Researcher: The target is a PssE/Cps14G family polysaccharide biosynthesis glycosyltransferase from Vibrionaceae, and the binder is a 93-residue minibinder.

Target sequence: MIKFLCTVGTTPFPSLIEYITVNFDNEVNDIFLQSAIKTNTKFIKSVDYVDNIGEYIDNYDVIVTHAGAGSIYSLLELHKKIIVVPNLERDDKHQFDISKYIEENNYGIVCWDINNLKKCIDEIEGLIFDEYEKRFFFKAEEIKGIIDND

Starting design: GEPFFVEVEIFERKEKEDFEDSPLKFKVTVARGNQKLTATFEQKGGKAEVEVETEDEESKRLLEELILRRRKRVKSEDELINEIKKLFIPLLQ

Here is the predicted structure of the unmutated complex.
């Protein structure tokens, strides 16, 4: 039984959604899909948007995520096993940079080619990742400086 | 130097004649390496709420107040989002 949640954030990611809907179903697996648009997913549980995706994420240890910083950092703070799928069909340095950061720090695996996603899902439970440790970025003095200059 | 990220995710956006009445929900994530700050803005029914996640309660309150102050000075969603991005750019230097 394969068990994961997939989240694509607020931007449509049709190639990822299509791959998941074609290669998986809920008759033998436990898969939850958060898509950015209404999707016809006869055999896979899905929503297009929810206010609190975290409640759904709590039920899954493996998360397939788009290469969005908000999603990635939140998942690392929850200590989830993550598979990052960057959308590289466009020249998007942002998605490339955060994916490289994840890979270089061994915080998860990066699925650089969507056609390899099933392999990534099959392998991730046997992998050990480095522990992500959130650091405080903004101190009161720096923030006060911004406010004082407003 | 370390790579940094400023990301805006828009969860709800519906323009109306008056910006203050327009439903709007978005999140800004500001990160550099393992260091992160997030700001969530939600405007619904003419009311606005801001939640900033940062290292301490004083910084949280001050940033939330500043964002609400800037909301009063803009006339559109794009202007607000840009003002919030400008707010955080100095923290990335």
């Amino acid at each position: 039984m394969i068990k994961f949640l997939c989240t694509v954030g607020t931007t449509p990611f049709p190639s990822l959604i299509e791959y998941i809907t074609v290669n998986f179903d809920n008759e033998v697996n436990d898969i939850f899909l958060q898509s950015a648009i209404k999707t016809n997913t006869k055999f896979i549980k899905s929503v297009d948007y929810v206010d609190n995706i975290g409640e759904y994420i709590d039920n899954y240890d493996v998360i397939v995520t788009h290469a969005g910083a908000g999603s990635i950092y939140s998942l690392l703070e929850l200590h989830k096993k993550i598979i990052v799928v960057p959308n590289l069909e466009r020249d998007d340095k942002h998605q490339f940079d955060i994916s490289k950061y994840i890979e270089e720090n061994n915080y998860g695996i990066v699925c650089w080619d969507i056609n390899n996603l099933k392999k990534c899902i099959d392998e991730i439970e046997g992998l050990i990742f480095d522990e992500y440790e959130k650091r405080f970025f903004f101190k009161a003095e720096e923030i006060k400086g911004i406010i004082d200059n407003d | 130097g370390e790579p940094f990220f400023v990301e805006v995710e828009i969860f709800e956006r519906k323009e109306k004649e008056d910006f203050e009445d327009s439903p709007l929900k978005f999140k800004v994530t500001v990160a550099r390496g393992n260091q992160k700050l997030t700001a969530t803005f939600e405007q619904k029914g003419g009311k606005a709420e801001v939640e900033v996640e940062t290292e301490d309660e004083e910084s949280k309150r001050l940033l939330e107040e500043l964002i609400l102050r800037r909301r009063k000075r803009v006339k559109s969603e794009d202007e607000l989002i840009n003002e919030i991005k400008k707010l955080f750019i100095p923290l990335l230097q």

How does the design sit?

Modeller: The structures and binding effects here are a prediction model's presumably reasonable guesses, not measurements. On the binder's first strand, F5 lies against target H94, D97 and I98, while E7 hydrogen-bonds to the backbone of target A69 and G70. The binder's G33–N34 loop hydrogen-bonds to target Y73, Y101 and Y132. Leucines on its two helices cover target F137, I143, I146 and I147, and nearby arginines pair with target D150.

Researcher: The first trial is A to L at position 31, on the second strand, where alanine touches target Y73. What happens?

Modeller: Predicted affinity decreases. Leucine still meets Y73, but binder G33 loses its backbone hydrogen bonds to target Y73 and Y101. The added bulk probably displaces the loop.

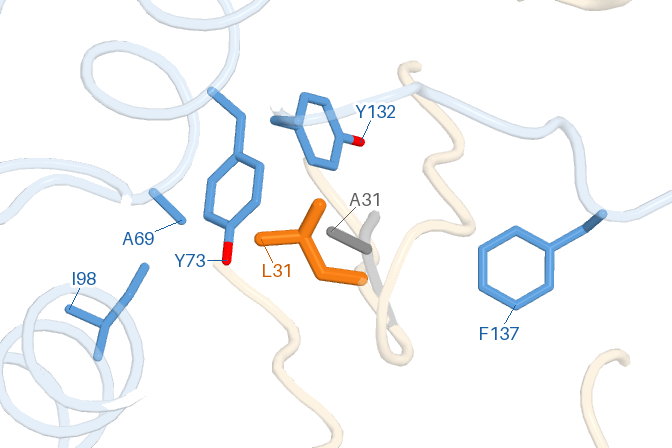
A to L at position 31 near target Y73 and F137, with the old side chain gray, the new one orange and target residues blue. The close-ups each come from a single predicted structure, whose polar contacts are dashed; the text follows the consensus of the predictions, so the two can differ.

Researcher: And F to Y at position 5, the ring against target H94, D97 and I98?

Modeller: This mutation is predicted to destabilize the complex greatly. Tyrosine keeps those neighbours and adds a hydrogen bond to the D97 backbone, so the contacts don't explain it. Burying the hydroxyl may cost more than the bond repays.

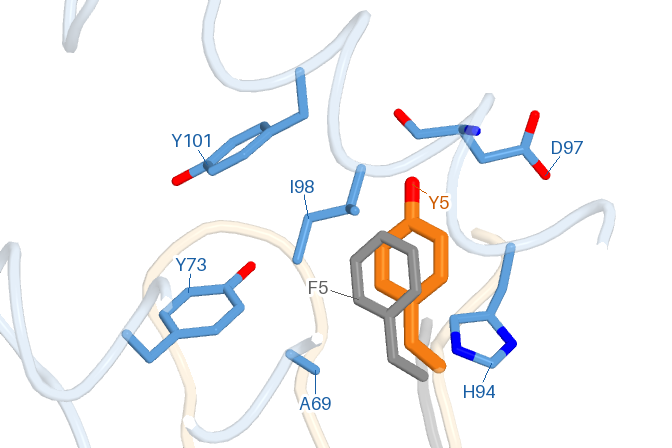
F to Y at position 5, with target H94, D97 and I98.

Researcher: What about L to M at position 87, where the second helix grazes target I146?

Modeller: Predicted affinity decreases. Methionine finds no lasting contact with the target, though losing so marginal a touch hardly explains the result.

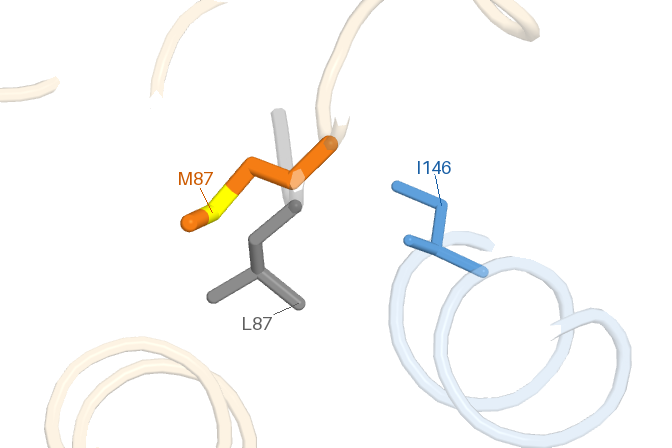
L to M at position 87, with target I146.

Researcher: On that helix, L91 rests on target I146. What does L to P at position 91 do?

Modeller: Predicted affinity decreases sharply, and no reliable bound arrangement emerges. Proline lacks a backbone amide hydrogen and may distort the helix while removing a hydrophobic contact.

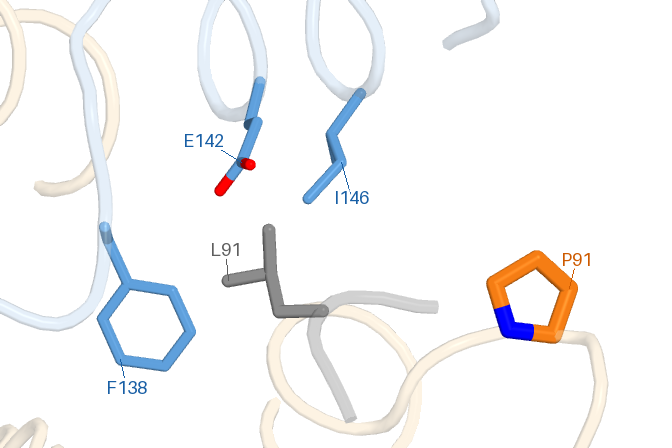
L to P at position 91, overlaid on the earlier design's pose, with target F138, E142 and I146.

Researcher: How about A to M at position 31, the alanine beside target Y73?

Modeller: It is predicted to destabilize the complex severely, leaving the binder's placement uncertain. As with leucine, there is probably too little room.

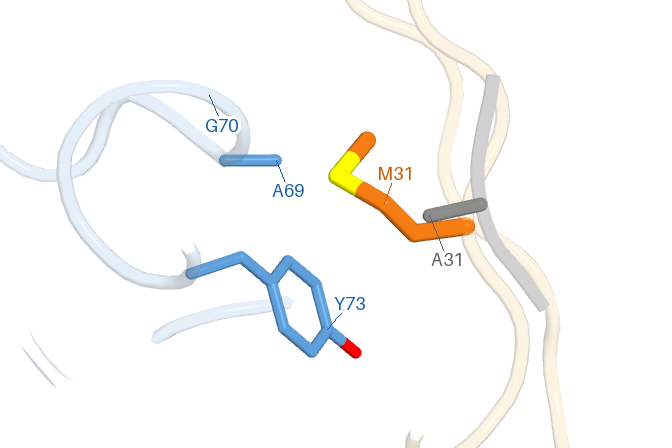
A to M at position 31, with target A69, G70 and Y73.

Researcher: Next is E to M at position 9, on the first strand. The glutamate only brushes target T10 and G70.

Modeller: Predicted affinity decreases. Methionine settles against T10, but binder F11 loses target Y49, suggesting that one contact comes at another's expense.

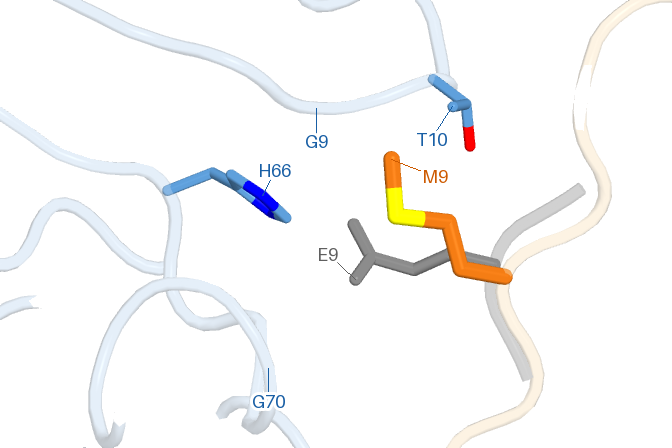
E to M at position 9, with target T10 and G70.

Researcher: And E to M at position 77 of the binder, a second-helix site without steady target contact?

Modeller: This is predicted to stabilize the complex, and the variant replaces the starting design as the incumbent. Methionine makes no steady contact either. Elsewhere, binder F5 gains target Y73 and Y101, and binder Q35 hydrogen-bonds to the backbone of target F136. Some contacts go, including binder G33's bond to Y101. The effect seems indirect, perhaps a shift in how the binder sits.

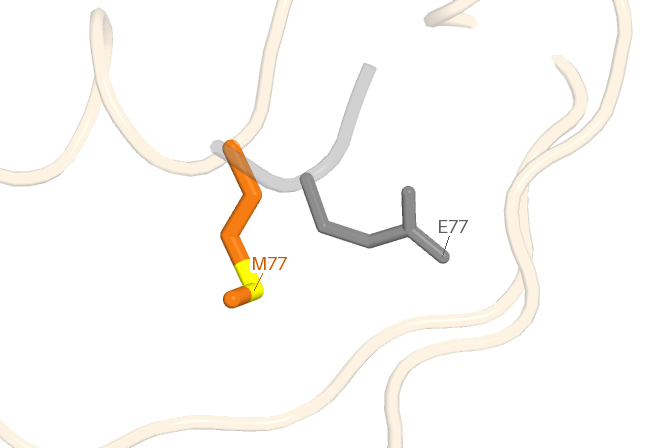
E to M at position 77, with no target residue near enough to draw.

Researcher: With M77 carried forward, what about L to F at position 37, where the third strand meets target F137?

Modeller: Predicted affinity decreases. The new ring still touches F137, and binder G33 regains its bond to target Y101, but binder E55, L87 and L91 lose contacts with target F137, I146 and K139, respectively. The larger side chain may wedge that region apart.

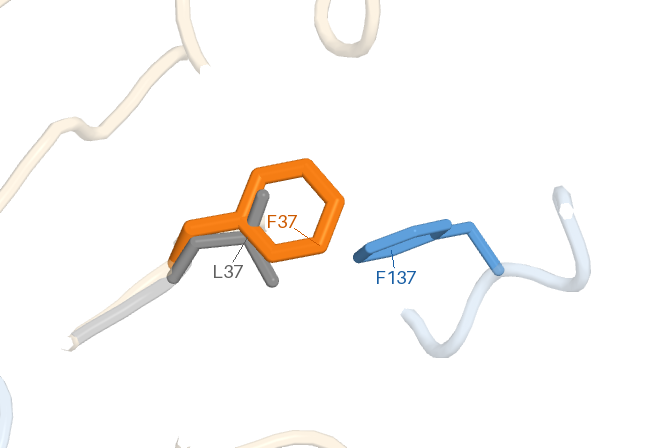
L to F at position 37, with target F137.

Researcher: On the first helix, L62 contacts target A140, I143, K144 and I147. What follows from L to Q at position 62?

Modeller: Predicted affinity is about unchanged, so the incumbent stays. Glutamine retains most of the packing and hydrogen-bonds to the A140 backbone, while binder E58 loses its salt bridge to K144. These changes may cancel.

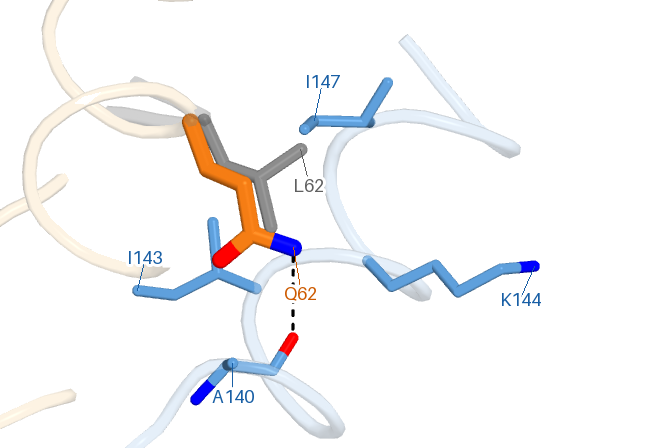
L to Q at position 62, with target A140, I143, K144 and I147.

Researcher: And A to F at position 31, replacing the methyl against target Y73?

Modeller: Predicted affinity decreases steeply, with no dependable pose. Leucine, methionine and phenylalanine all point to a space that fits only something small.

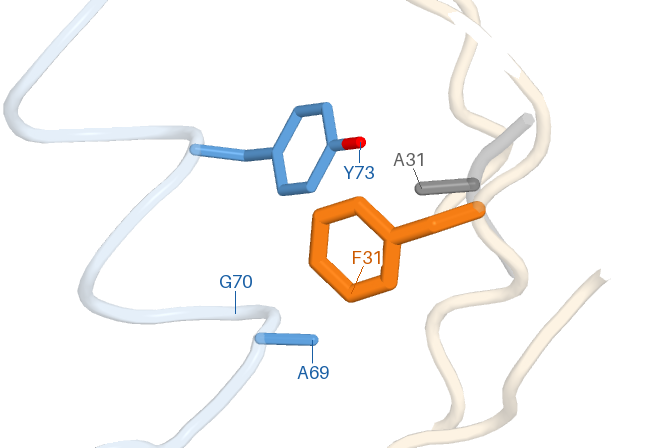
A to F at position 31, overlaid on the earlier design's pose, with target A69, G70 and Y73.

Researcher: What about P to Y at position 90, where the second helix just reaches target E142?

Modeller: Predicted affinity increases, and this becomes the incumbent. Tyrosine hydrogen-bonds to E142 and lies against both it and target I146. Binder E7 also gains a hydrogen bond to target H66, although some contacts with target Y101 and F137 disappear. A ring tipped with a hydroxyl plausibly suits this partly greasy, partly charged patch, and removing proline may help the helix.

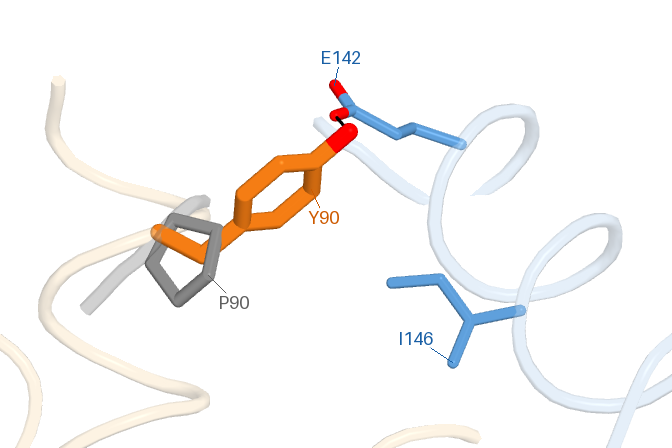
P to Y at position 90, with target E142 and I146.

Researcher: With M77 and Y90 in place, the next trial is E to D at position 7. Glutamate bonds to target H66 and the backbone of A69 and G70.

Modeller: Predicted affinity holds roughly level. The shorter aspartate loses H66 but keeps the backbone bonds, which suggests those matter more.

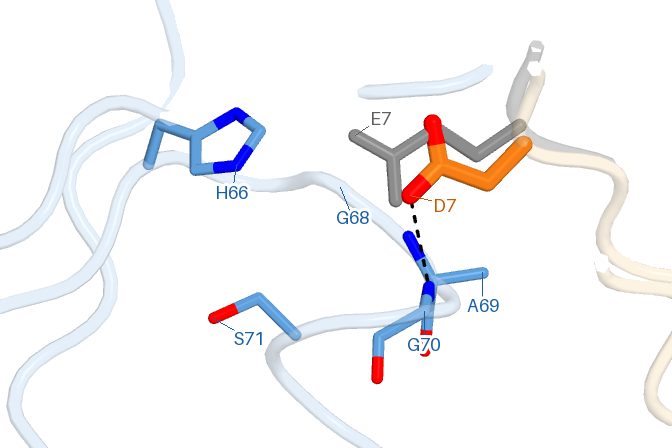
E to D at position 7, with target H66, A69 and G70.

Researcher: And E to N at position 9, where glutamate now leans on target T10?

Modeller: The complex is predicted to be about as stable. Asparagine keeps the contact and adds a hydrogen bond to T10, which may merely replace one to water.

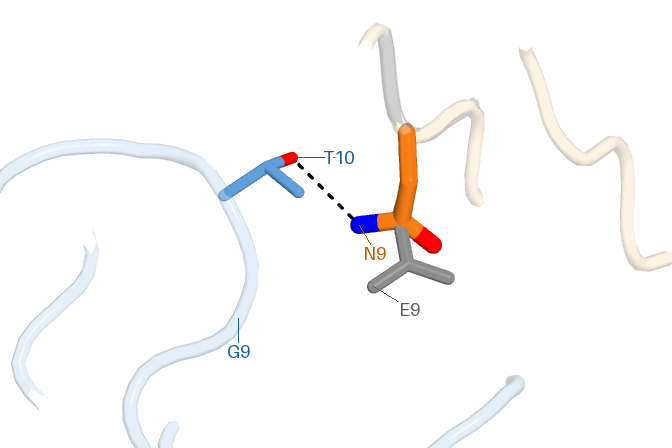
E to N at position 9, with target G9 and T10.

Researcher: L66, on the binder's first helix, covers target I146 and I147. What does L to A at position 66 do?

Modeller: Predicted affinity barely moves. Alanine keeps only I147, but binder E65 and R69 now reach that residue, and binder L87 meets I146. The neighbours apparently compensate.

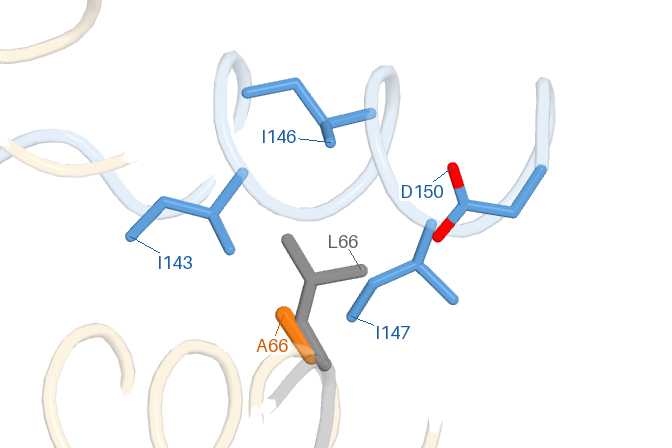
L to A at position 66, with target I143, I146 and I147.

Researcher: How about L to K at position 87, the leucine skimming target I146?

Modeller: It is predicted neither to stabilize nor to destabilize the complex appreciably. Lysine and binder L91 both contact I146, and binder E65 and R69 gain target I147. Lysine's hydrocarbon stem may supply a contact that methionine, in the starting design, does not.

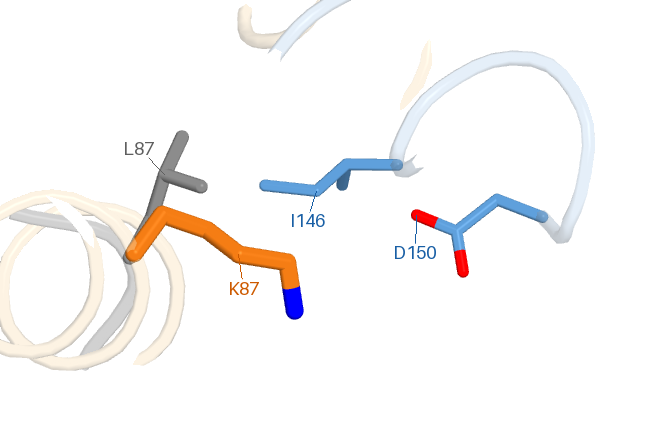
L to K at position 87, with target I146 and D150.

Researcher: And E to T at position 58? This first-helix glutamate touches target A140 and pairs with target K144.

Modeller: Predicted affinity stays much the same. Threonine keeps A140 without the salt bridge, so that charge pair probably contributes little.

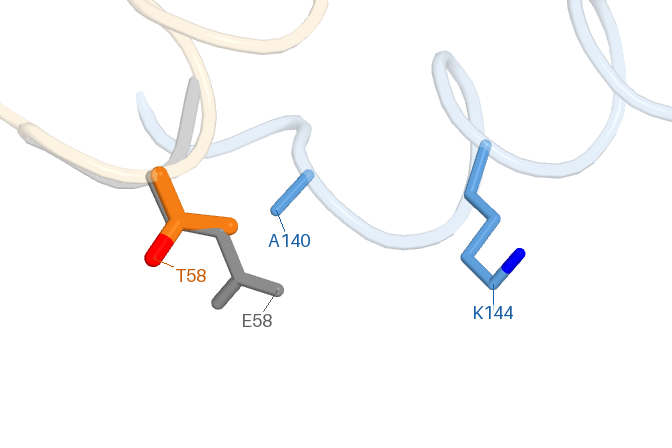
E to T at position 58, with target A140 and K144.

Researcher: Which design comes out best?

Modeller: The incumbent, carrying E to M at position 77 and P to Y at position 90. Its predicted affinity increases greatly over the start, and its interface is modelled with confidence.

Final design: GEPFFVEVEIFERKEKEDFEDSPLKFKVTVARGNQKLTATFEQKGGKAEVEVETEDEESKRLLEELILRRRKRVKSMDELINEIKKLFIYLLQ

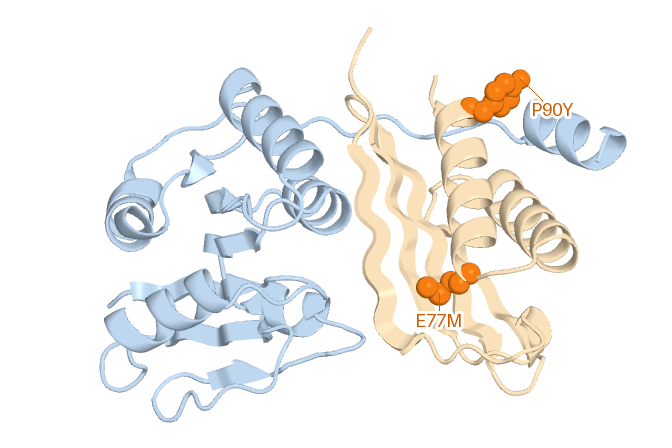
The whole final complex, with the target pale blue, the binder pale orange and side chains differing from the start as orange spheres.

Researcher: So what does this target want from a binder?

Modeller: On the binder's strands, the predictions favor phenylalanine at 5 against target Y73, I98 and Y101, and either acidic residue at 7 for the backbone of target A69 and G70. They favor alanine at 31, beside the hydrogen-bonding loop, and leucine at 37 against target F137.

On the helices, they favor hydrophobic cover for target F137, I143, I146 and I147, including leucine at 91, along with tyrosine at 90 for target E142 and I146. Methionine at 77 seems to help indirectly. Binder positions 58, 62 and 66 each tolerate the smaller or more polar residue tried, while 9 accepts asparagine and 87 lysine.

The predictions argue against bulk at 31, tyrosine at 5 and proline at 91 above all, and also against phenylalanine at 37 and methionine at 9 or 87.